Mutations in a nanobody directed at a CopG family regulator

The target was a CopG family transcriptional regulator from Chloroflexota.

Target sequence: MIHRNDITAKIYERLSGQINDATLAAWAFDHFYAIEQAEEEVEANAQELVADALDELMFADEKPFALDDADLRRLIARLQQP

Starting nanobody, numbered sequentially along the chain: QVKLQESGGGLVQPGESLTLSCAVSVRVEGAIYLGWYRQAPGKQREMVASILSFGLKIYLDSVKGRFTVSRDNTKNTVKLQMNSLKPEDTAIYYCNAFQKGRPGSTEYWGQGTQVTVSS

Here is the predicted structure of the unmutated complex.
């Protein structure tokens, strides 16, 4: 099961320099496929937030959808809404 | 092989609307985005609007609130509703599909349709 906190934790790894943009996008791509193959469930009542975040992240390693640090921090804030 | 075919371009007055349509020859599955680029004379091609794999829509800032991208998966079509058109929207509009794979990615382009907004 993927939770919003799994996504925010991975974004923090990118922001701290532990991983690069390509690694973050590949991580999001793997979760997209696991969900599409019905091999992974999404956190209850967070399906749209998680889906939108994975969409943004898995294409963010190249133009035109590249995300800078400010974009990534805004995404974290969106995922942490109560 | 995926083929993209645009329709709906034309000549309009400022403030008018157009709807562009793109027929996608086969269903494209997986991690994909579909959308629209444009290129004005002497300018670089720029992304206008895209729909991502879970349905997230992304727009060029200058068209937000005026343009709407939509996708009909049962008809394999993508549409761009263009409202409040301005002379600076004059360009060739291209349908685009991008499929992210492991390994590699594949990009598909239509031939383009002209949109002209008279000044």
């Amino acid at each position: 099961m993927i939770h919003r906190n799994d996504i925010t934790a991975k974004i923090y790894e990118r922001l701290s320099g532990q991983i690069n943009d390509a690694t973050l996008a590949a991580w999001a791509f793997d979760h997209f496929y696991a969900i599409e193959q019905a091999e992974e469930e999404v956190e209850a009542n967070a399906q749209e937030l998680v889906a939108d975040a994975l969409d943004e992240l898995m294409f963010a390693d190249e133009k035109p959808f590249a995300l800078d640090d400010a974009d990534l921090r805004r995404l974290i804030a969106r995922l942490q809404q109560p | 092989q995926v083929k993209l075919q645009e329709s709906g371009g034309g000549l309009v007055q400022p403030g008018e609307s157009l709807t562009l349509s793109c027929a996608v020859s086969v269903r494209v599955e997986g991690a994909i985005y579909l959308g629209w680029y444009r290129q004005a004379p002497g300018k670089q091609r720029e992304m206008v609007a895209s729909i991502l794999s879970f349905g997230l829509k992304i727009y060029l800032d200058s068209v937000k609130g005026r343009f709407t991208v939509s996708r009909d998966n049962t008809k394999n079509t993508v549409k761009l509703q263009m409202n409040s058109l301005k002379p600076e929207d004059t360009a060739i509009y291209y349908c685009n599909a991008f499929q992210k794979g492991r390994p590699g990615s594949t990009e598909y382009w239509g031939q383009g349709t002209q949109v002209t907004v008279s000044s």

All structures and binding outcomes were predicted computationally, not measured.

When I32W and L52H were modeled in step 1, the complex was destabilized. Binder L52, in CDR2, had lain against target D55, F59 and F65. Histidine hydrogen-bonded to D55 but lost F65, suggesting that a polar bond was a poor exchange for hydrophobic packing. Binder position 32, in CDR1, only grazed target F59 with either residue.

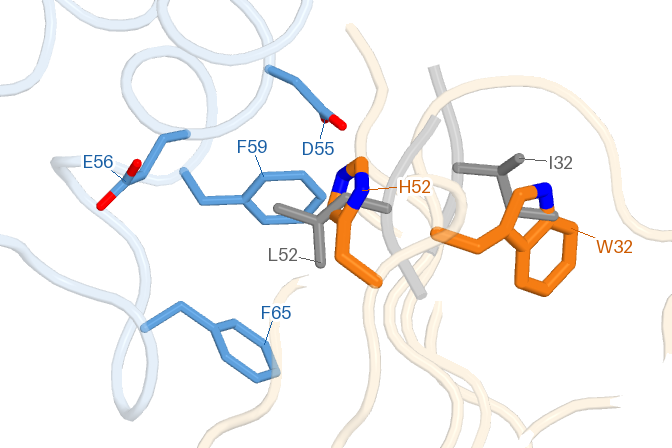
L52H and I32W near target D55, F59 and F65, with old side chains gray, new ones orange and target residues blue. The close-ups each come from a single predicted structure, whose polar contacts are dashed; only those that persist from model to model count as bonds in the text.

Had A31I and L52Y from step 2 been adopted, predicted binding would have been severely compromised. No reliable complex emerged. Binder A31, in CDR1, had rested on target F29 and F32, and either enlarged side chain may have crowded the aromatic surface.

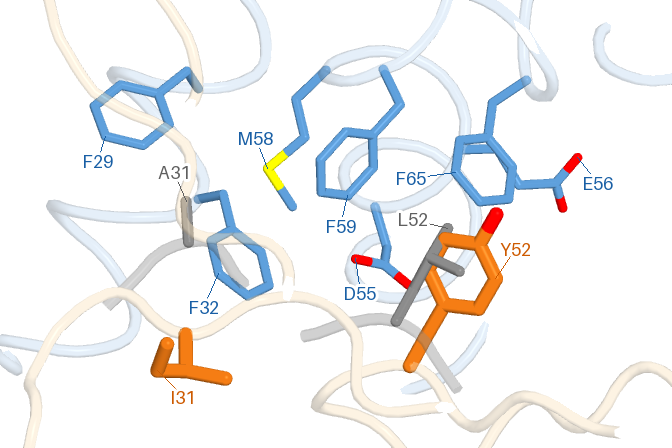
A31I and L52Y near target F29, F32, F59 and F65.

In step 3, A31G and F54S produced tighter predicted binding than the parent sequence and were carried forward. Glycine retained only faint contact with the target. Binder F54, in CDR2, had touched target F32, I35, A51, L54 and D55. Serine instead met the acidic D52 and E56, hydrogen-bonding to E56 while keeping the backbone bond to D55. Smaller residues may have let the loops seat better, although their contributions were not separated.

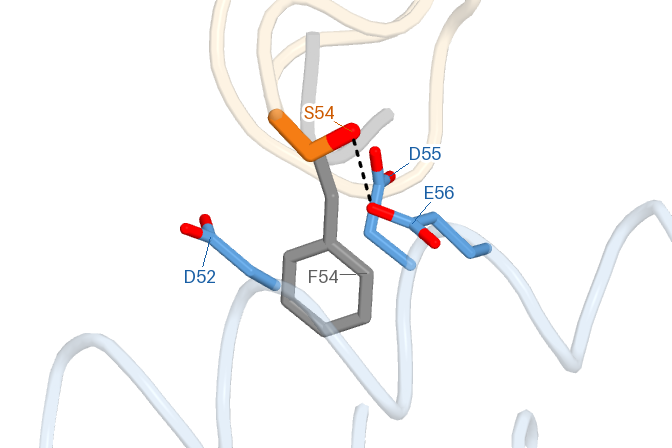
F54S near target D52, D55 and E56, with the old binder laid onto the new pose.

Relative to the new parent sequence, G31V and K100V in step 4 greatly weakened the predicted association. The binder could not be placed reliably. Its K100, in CDR3, had stretched across target F29 and F59 and hydrogen-bonded to the M58 backbone. Valine lacks that reach and the amino group, though the change at 31 may also have contributed.

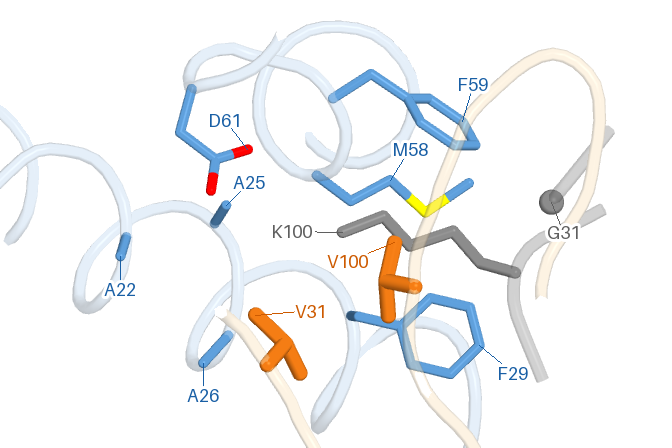
K100V and G31V near target F29, M58, F59 and D61.

When G31E, Y33W and S50A were modeled in step 5, the complex was strongly destabilized. Binder Y33 (CDR1) had contacted target F59, P64 and F65, and binder S50 (CDR2) had touched F65. Without a credible structure, the effects of added charge, a larger ring and a lost hydroxyl could not be distinguished.

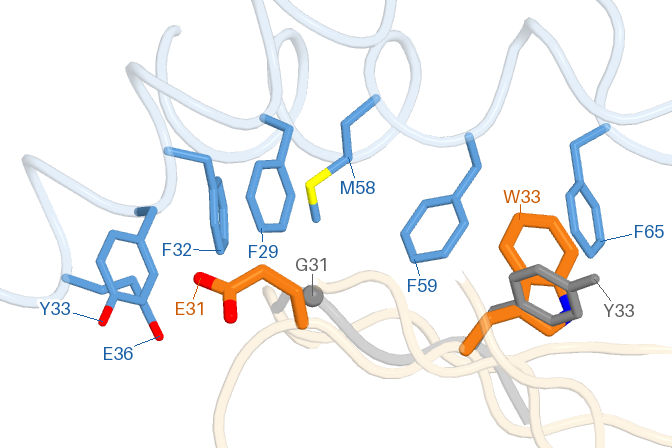
G31E and Y33W near target F29, F32, F59 and F65.

With I58A and P103F in step 6, binding was predicted to improve, and both entered the parent sequence. Alanine in CDR2 still reached target P64 and F65, so a methyl group apparently sufficed. Binder position 103, in CDR3, made no lasting contact either way, and the salt bridge from binder R102 to target D30 disappeared. The contacts did not explain the gain.

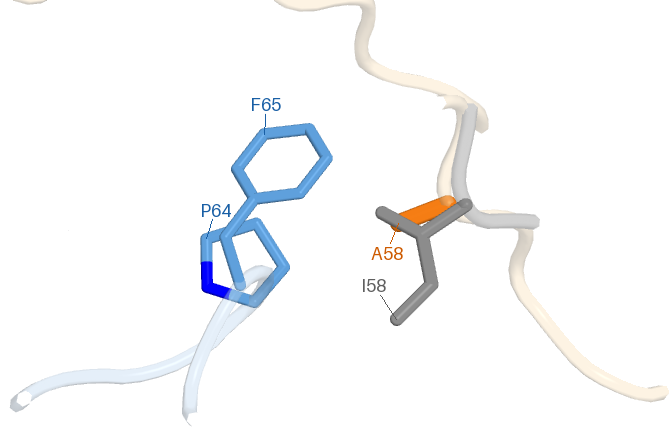
I58A beside target P64 and F65.

In step 7, G30D, S53L and L56K produced roughly equivalent predicted binding and were not retained. In CDR2, L53 preserved the backbone hydrogen bond to target D55, and K56 lay against target E56 and F65 as leucine had. D30 in CDR1 brought negative charge near target E36, and binder S54 lost target E56, possibly offsetting any benefit.

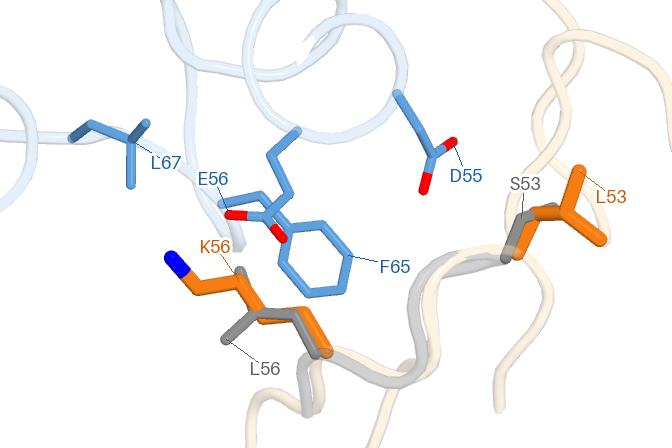
L56K and S53L near target D55, E56 and F65.

Relative to the parent sequence, G31S and I51F in step 8 sharply weakened the predicted association. Serine settled against target F32, which glycine had only brushed, while binder position 51 in CDR2 stayed marginal to target F65. These contacts offered no clear cause for so large a loss.

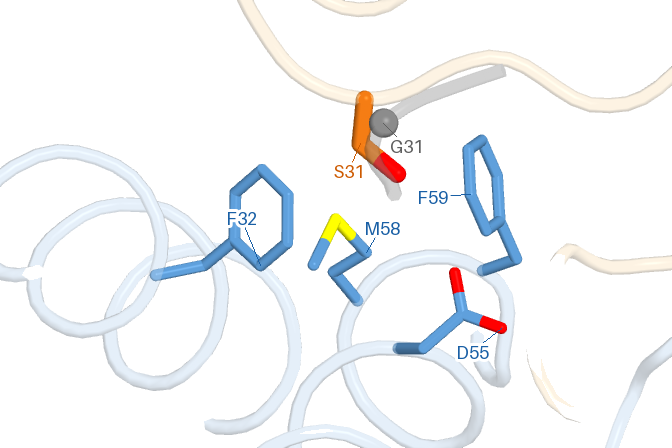
G31S near target F32, D55, M58 and F59.

When G31I and K100I were modeled in step 9, the complex was severely destabilized. No dependable arrangement was found. Isoleucine could supply neither the lysine's hydrogen bond to the target M58 backbone nor its salt bridge to target D61, but the accompanying mutation at 31 again obscured the cause.

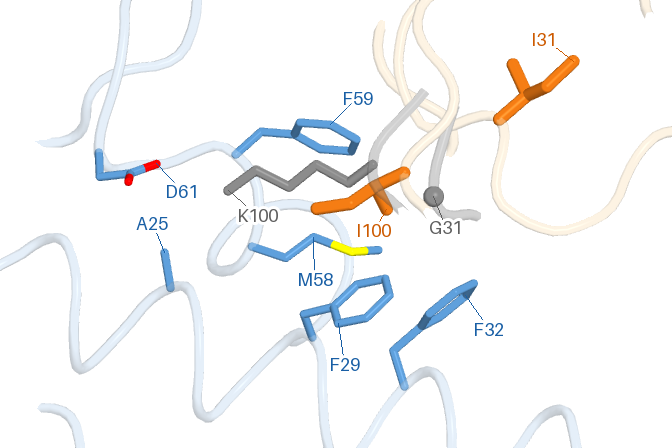
K100I and G31I near target F29, M58, F59 and D61, with the variant laid onto the earlier design's pose.

Had I32W, S50L and K57Y from step 10 been adopted, predicted binding would have suffered. Leucine added target P64 to the existing F65 contact, while binder W32 and Y57 remained peripheral. Binder S53 and S54 lost their backbone hydrogen bonds to target D55, suggesting that the added bulk had shifted CDR2.

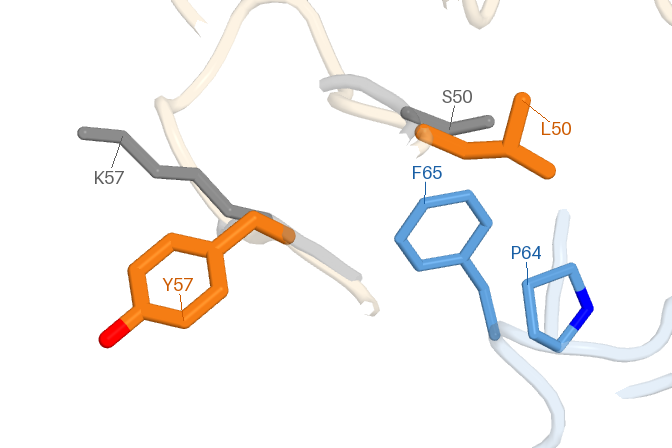
S50L and K57Y near target P64 and F65.

In step 11, G31V, S53Y and R102L produced much looser predicted binding. Valine pressed against target F32 and M58, and tyrosine kept the backbone bond to target D55. Leucine in CDR3 touched target F29 and Y33, as arginine had, but carried no charge to complement this acidic surface. The contacts did not account for the size of the loss.

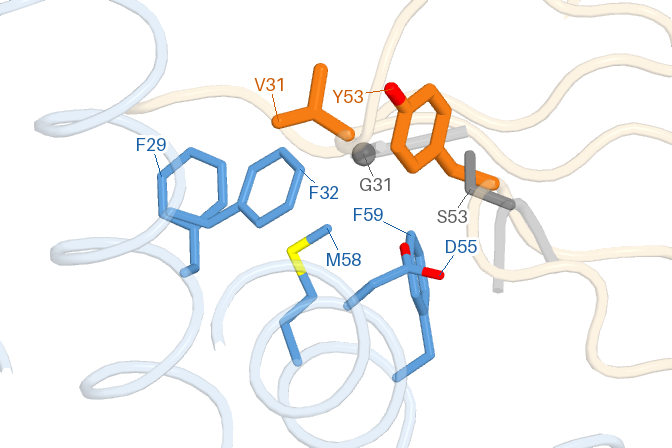
G31V and S53Y near target F32, D55 and M58.

Relative to the parent sequence, S53L, L56K and G101L in step 12 strengthened the predicted association and were carried forward. Binder L53 and K56 behaved as in step 7, and L101 in CDR3 only skimmed target F29, but binder R102 regained its salt bridge to target D30. The advantage over step 7 could have reflected adding G101L, omitting G30D, or both.

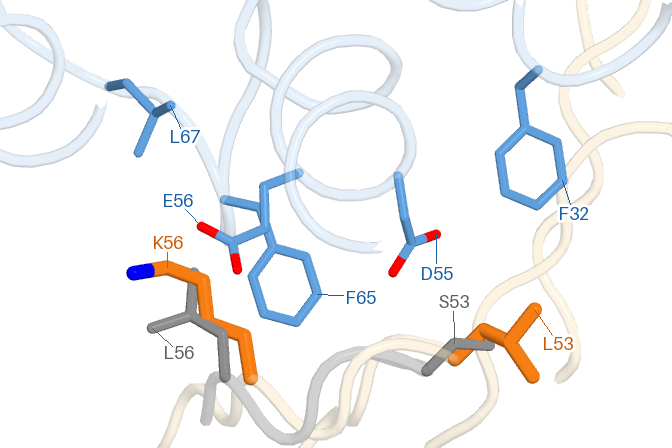
L56K and S53L near target D55, E56 and F65.

When V28T and Y33I were modeled in step 13, the complex was destabilized. Binder position 28, in CDR1, had no consistent target contact. Isoleucine still reached target F59 and F65, but binder L52 lost contact with target D55. A flat aromatic ring may have fitted the phenylalanines better than a branched chain.

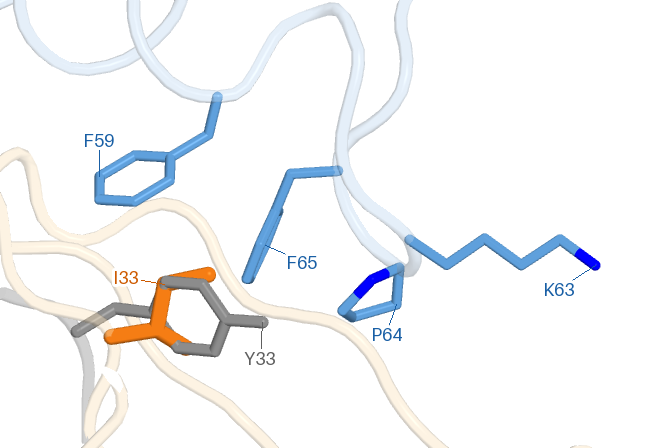
Y33I near target F59 and F65.

With K100G and L101Y in step 14, binding was predicted to be compromised. Glycine gave up the lysine's packing and its bonds to target M58 and D61, leaving only a trace of contact with F59. Tyrosine reached target A26, apparently without compensating.

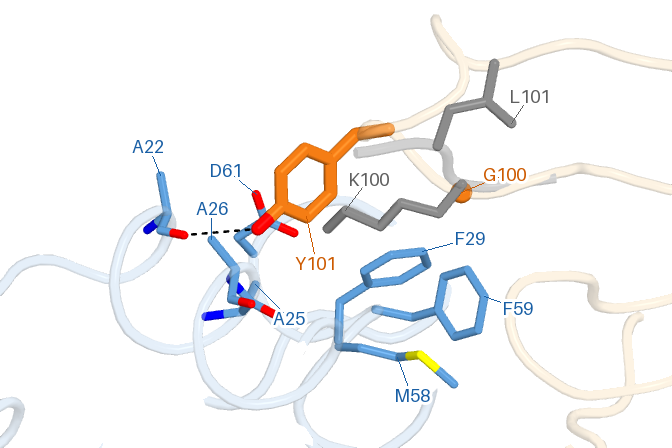
K100G and L101Y near target A26, F29, M58, F59 and D61.

In step 15, G31N and L52Y produced far looser predicted binding. As in step 2, no trustworthy complex formed. Binder L52 had fitted among target D55, E56, F59 and F65, where tyrosine may have been too large, although both steps also altered position 31.

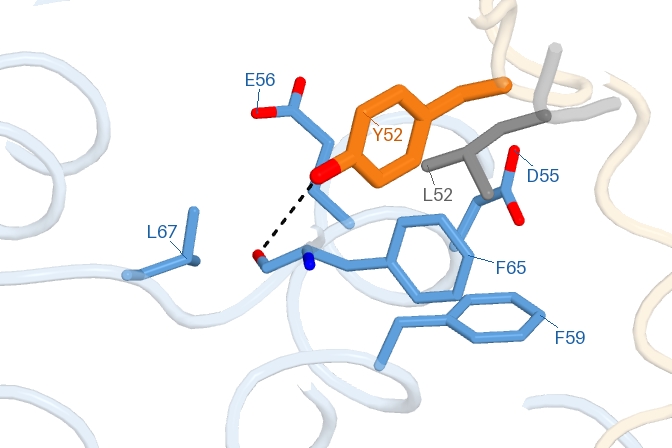
L52Y near target D55, E56, F59 and F65.

Relative to the parent sequence, G31W and L101Y in step 16 weakened the predicted association. Tryptophan spread over target F29, F32, Y33 and E36, but binder K100 lost F29, and Y101 barely reached it. Broader contact brought no benefit. Because smaller replacements at 31 had accompanied larger losses, size alone did not explain this position.

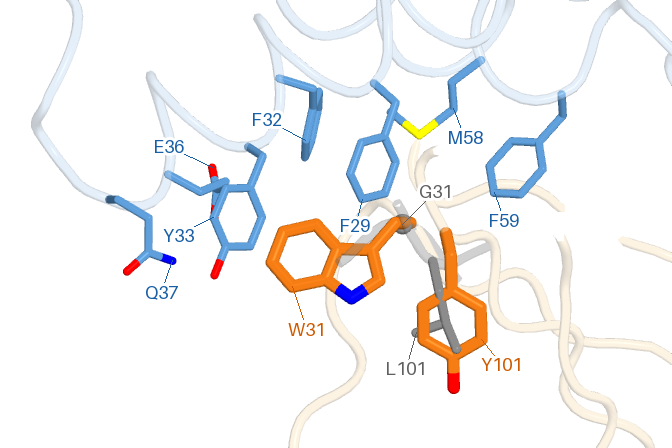
G31W and L101Y near target F29, F32, Y33 and E36.

When G30R and S54Y were modeled in step 17, the complex was strongly destabilized. Arginine only brushed target F32. Tyrosine added contact with target A51 and kept the backbone bond to D55, but lost serine's side-chain bond to that aspartate. A new salt bridge from binder K56 to target E56 did not compensate. Together with step 3, this suggested that a small polar residue suited position 54 better than a ring.

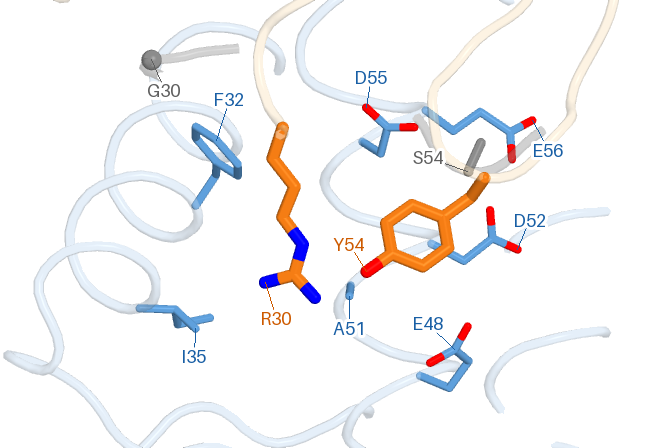
S54Y and G30R near target F32, A51, D52 and D55.

The best design came from step 12 and carried A31G, S53L, F54S, L56K, I58A, G101L and P103F. Its interface was confidently modeled, and its predicted binding far exceeded that of the starting nanobody.

Final sequence: QVKLQESGGGLVQPGESLTLSCAVSVRVEGGIYLGWYRQAPGKQREMVASILLSGKKAYLDSVKGRFTVSRDNTKNTVKLQMNSLKPEDTAIYYCNAFQKLRFGSTEYWGQGTQVTVSS

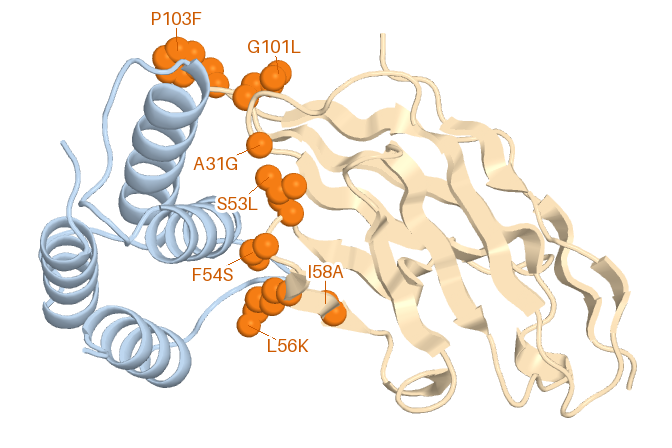
The final complex, with the target pale blue, the binder pale orange and side chains differing from the start as orange spheres.

Because mutations were always combined, individual preferences remained inferences. The predictions favored covering target F59, P64 and F65 with an aromatic residue at binder position 33, leucine at 52 and small residues at 50 and 58, supported by binder F98 and framework M47. They favored backbone hydrogen bonds from binder positions 53 and 54 to target D55, with a small hydroxyl side chain at 54. Long, basic residues suited binder positions 100 and 102, lying against target F29 and pairing with D61 and D30, respectively. The predictions argued against replacing binder G31, introducing rings at 52 or 54, removing the lysine at 100, or adding bulk that cost the hydrogen bonds to target D55.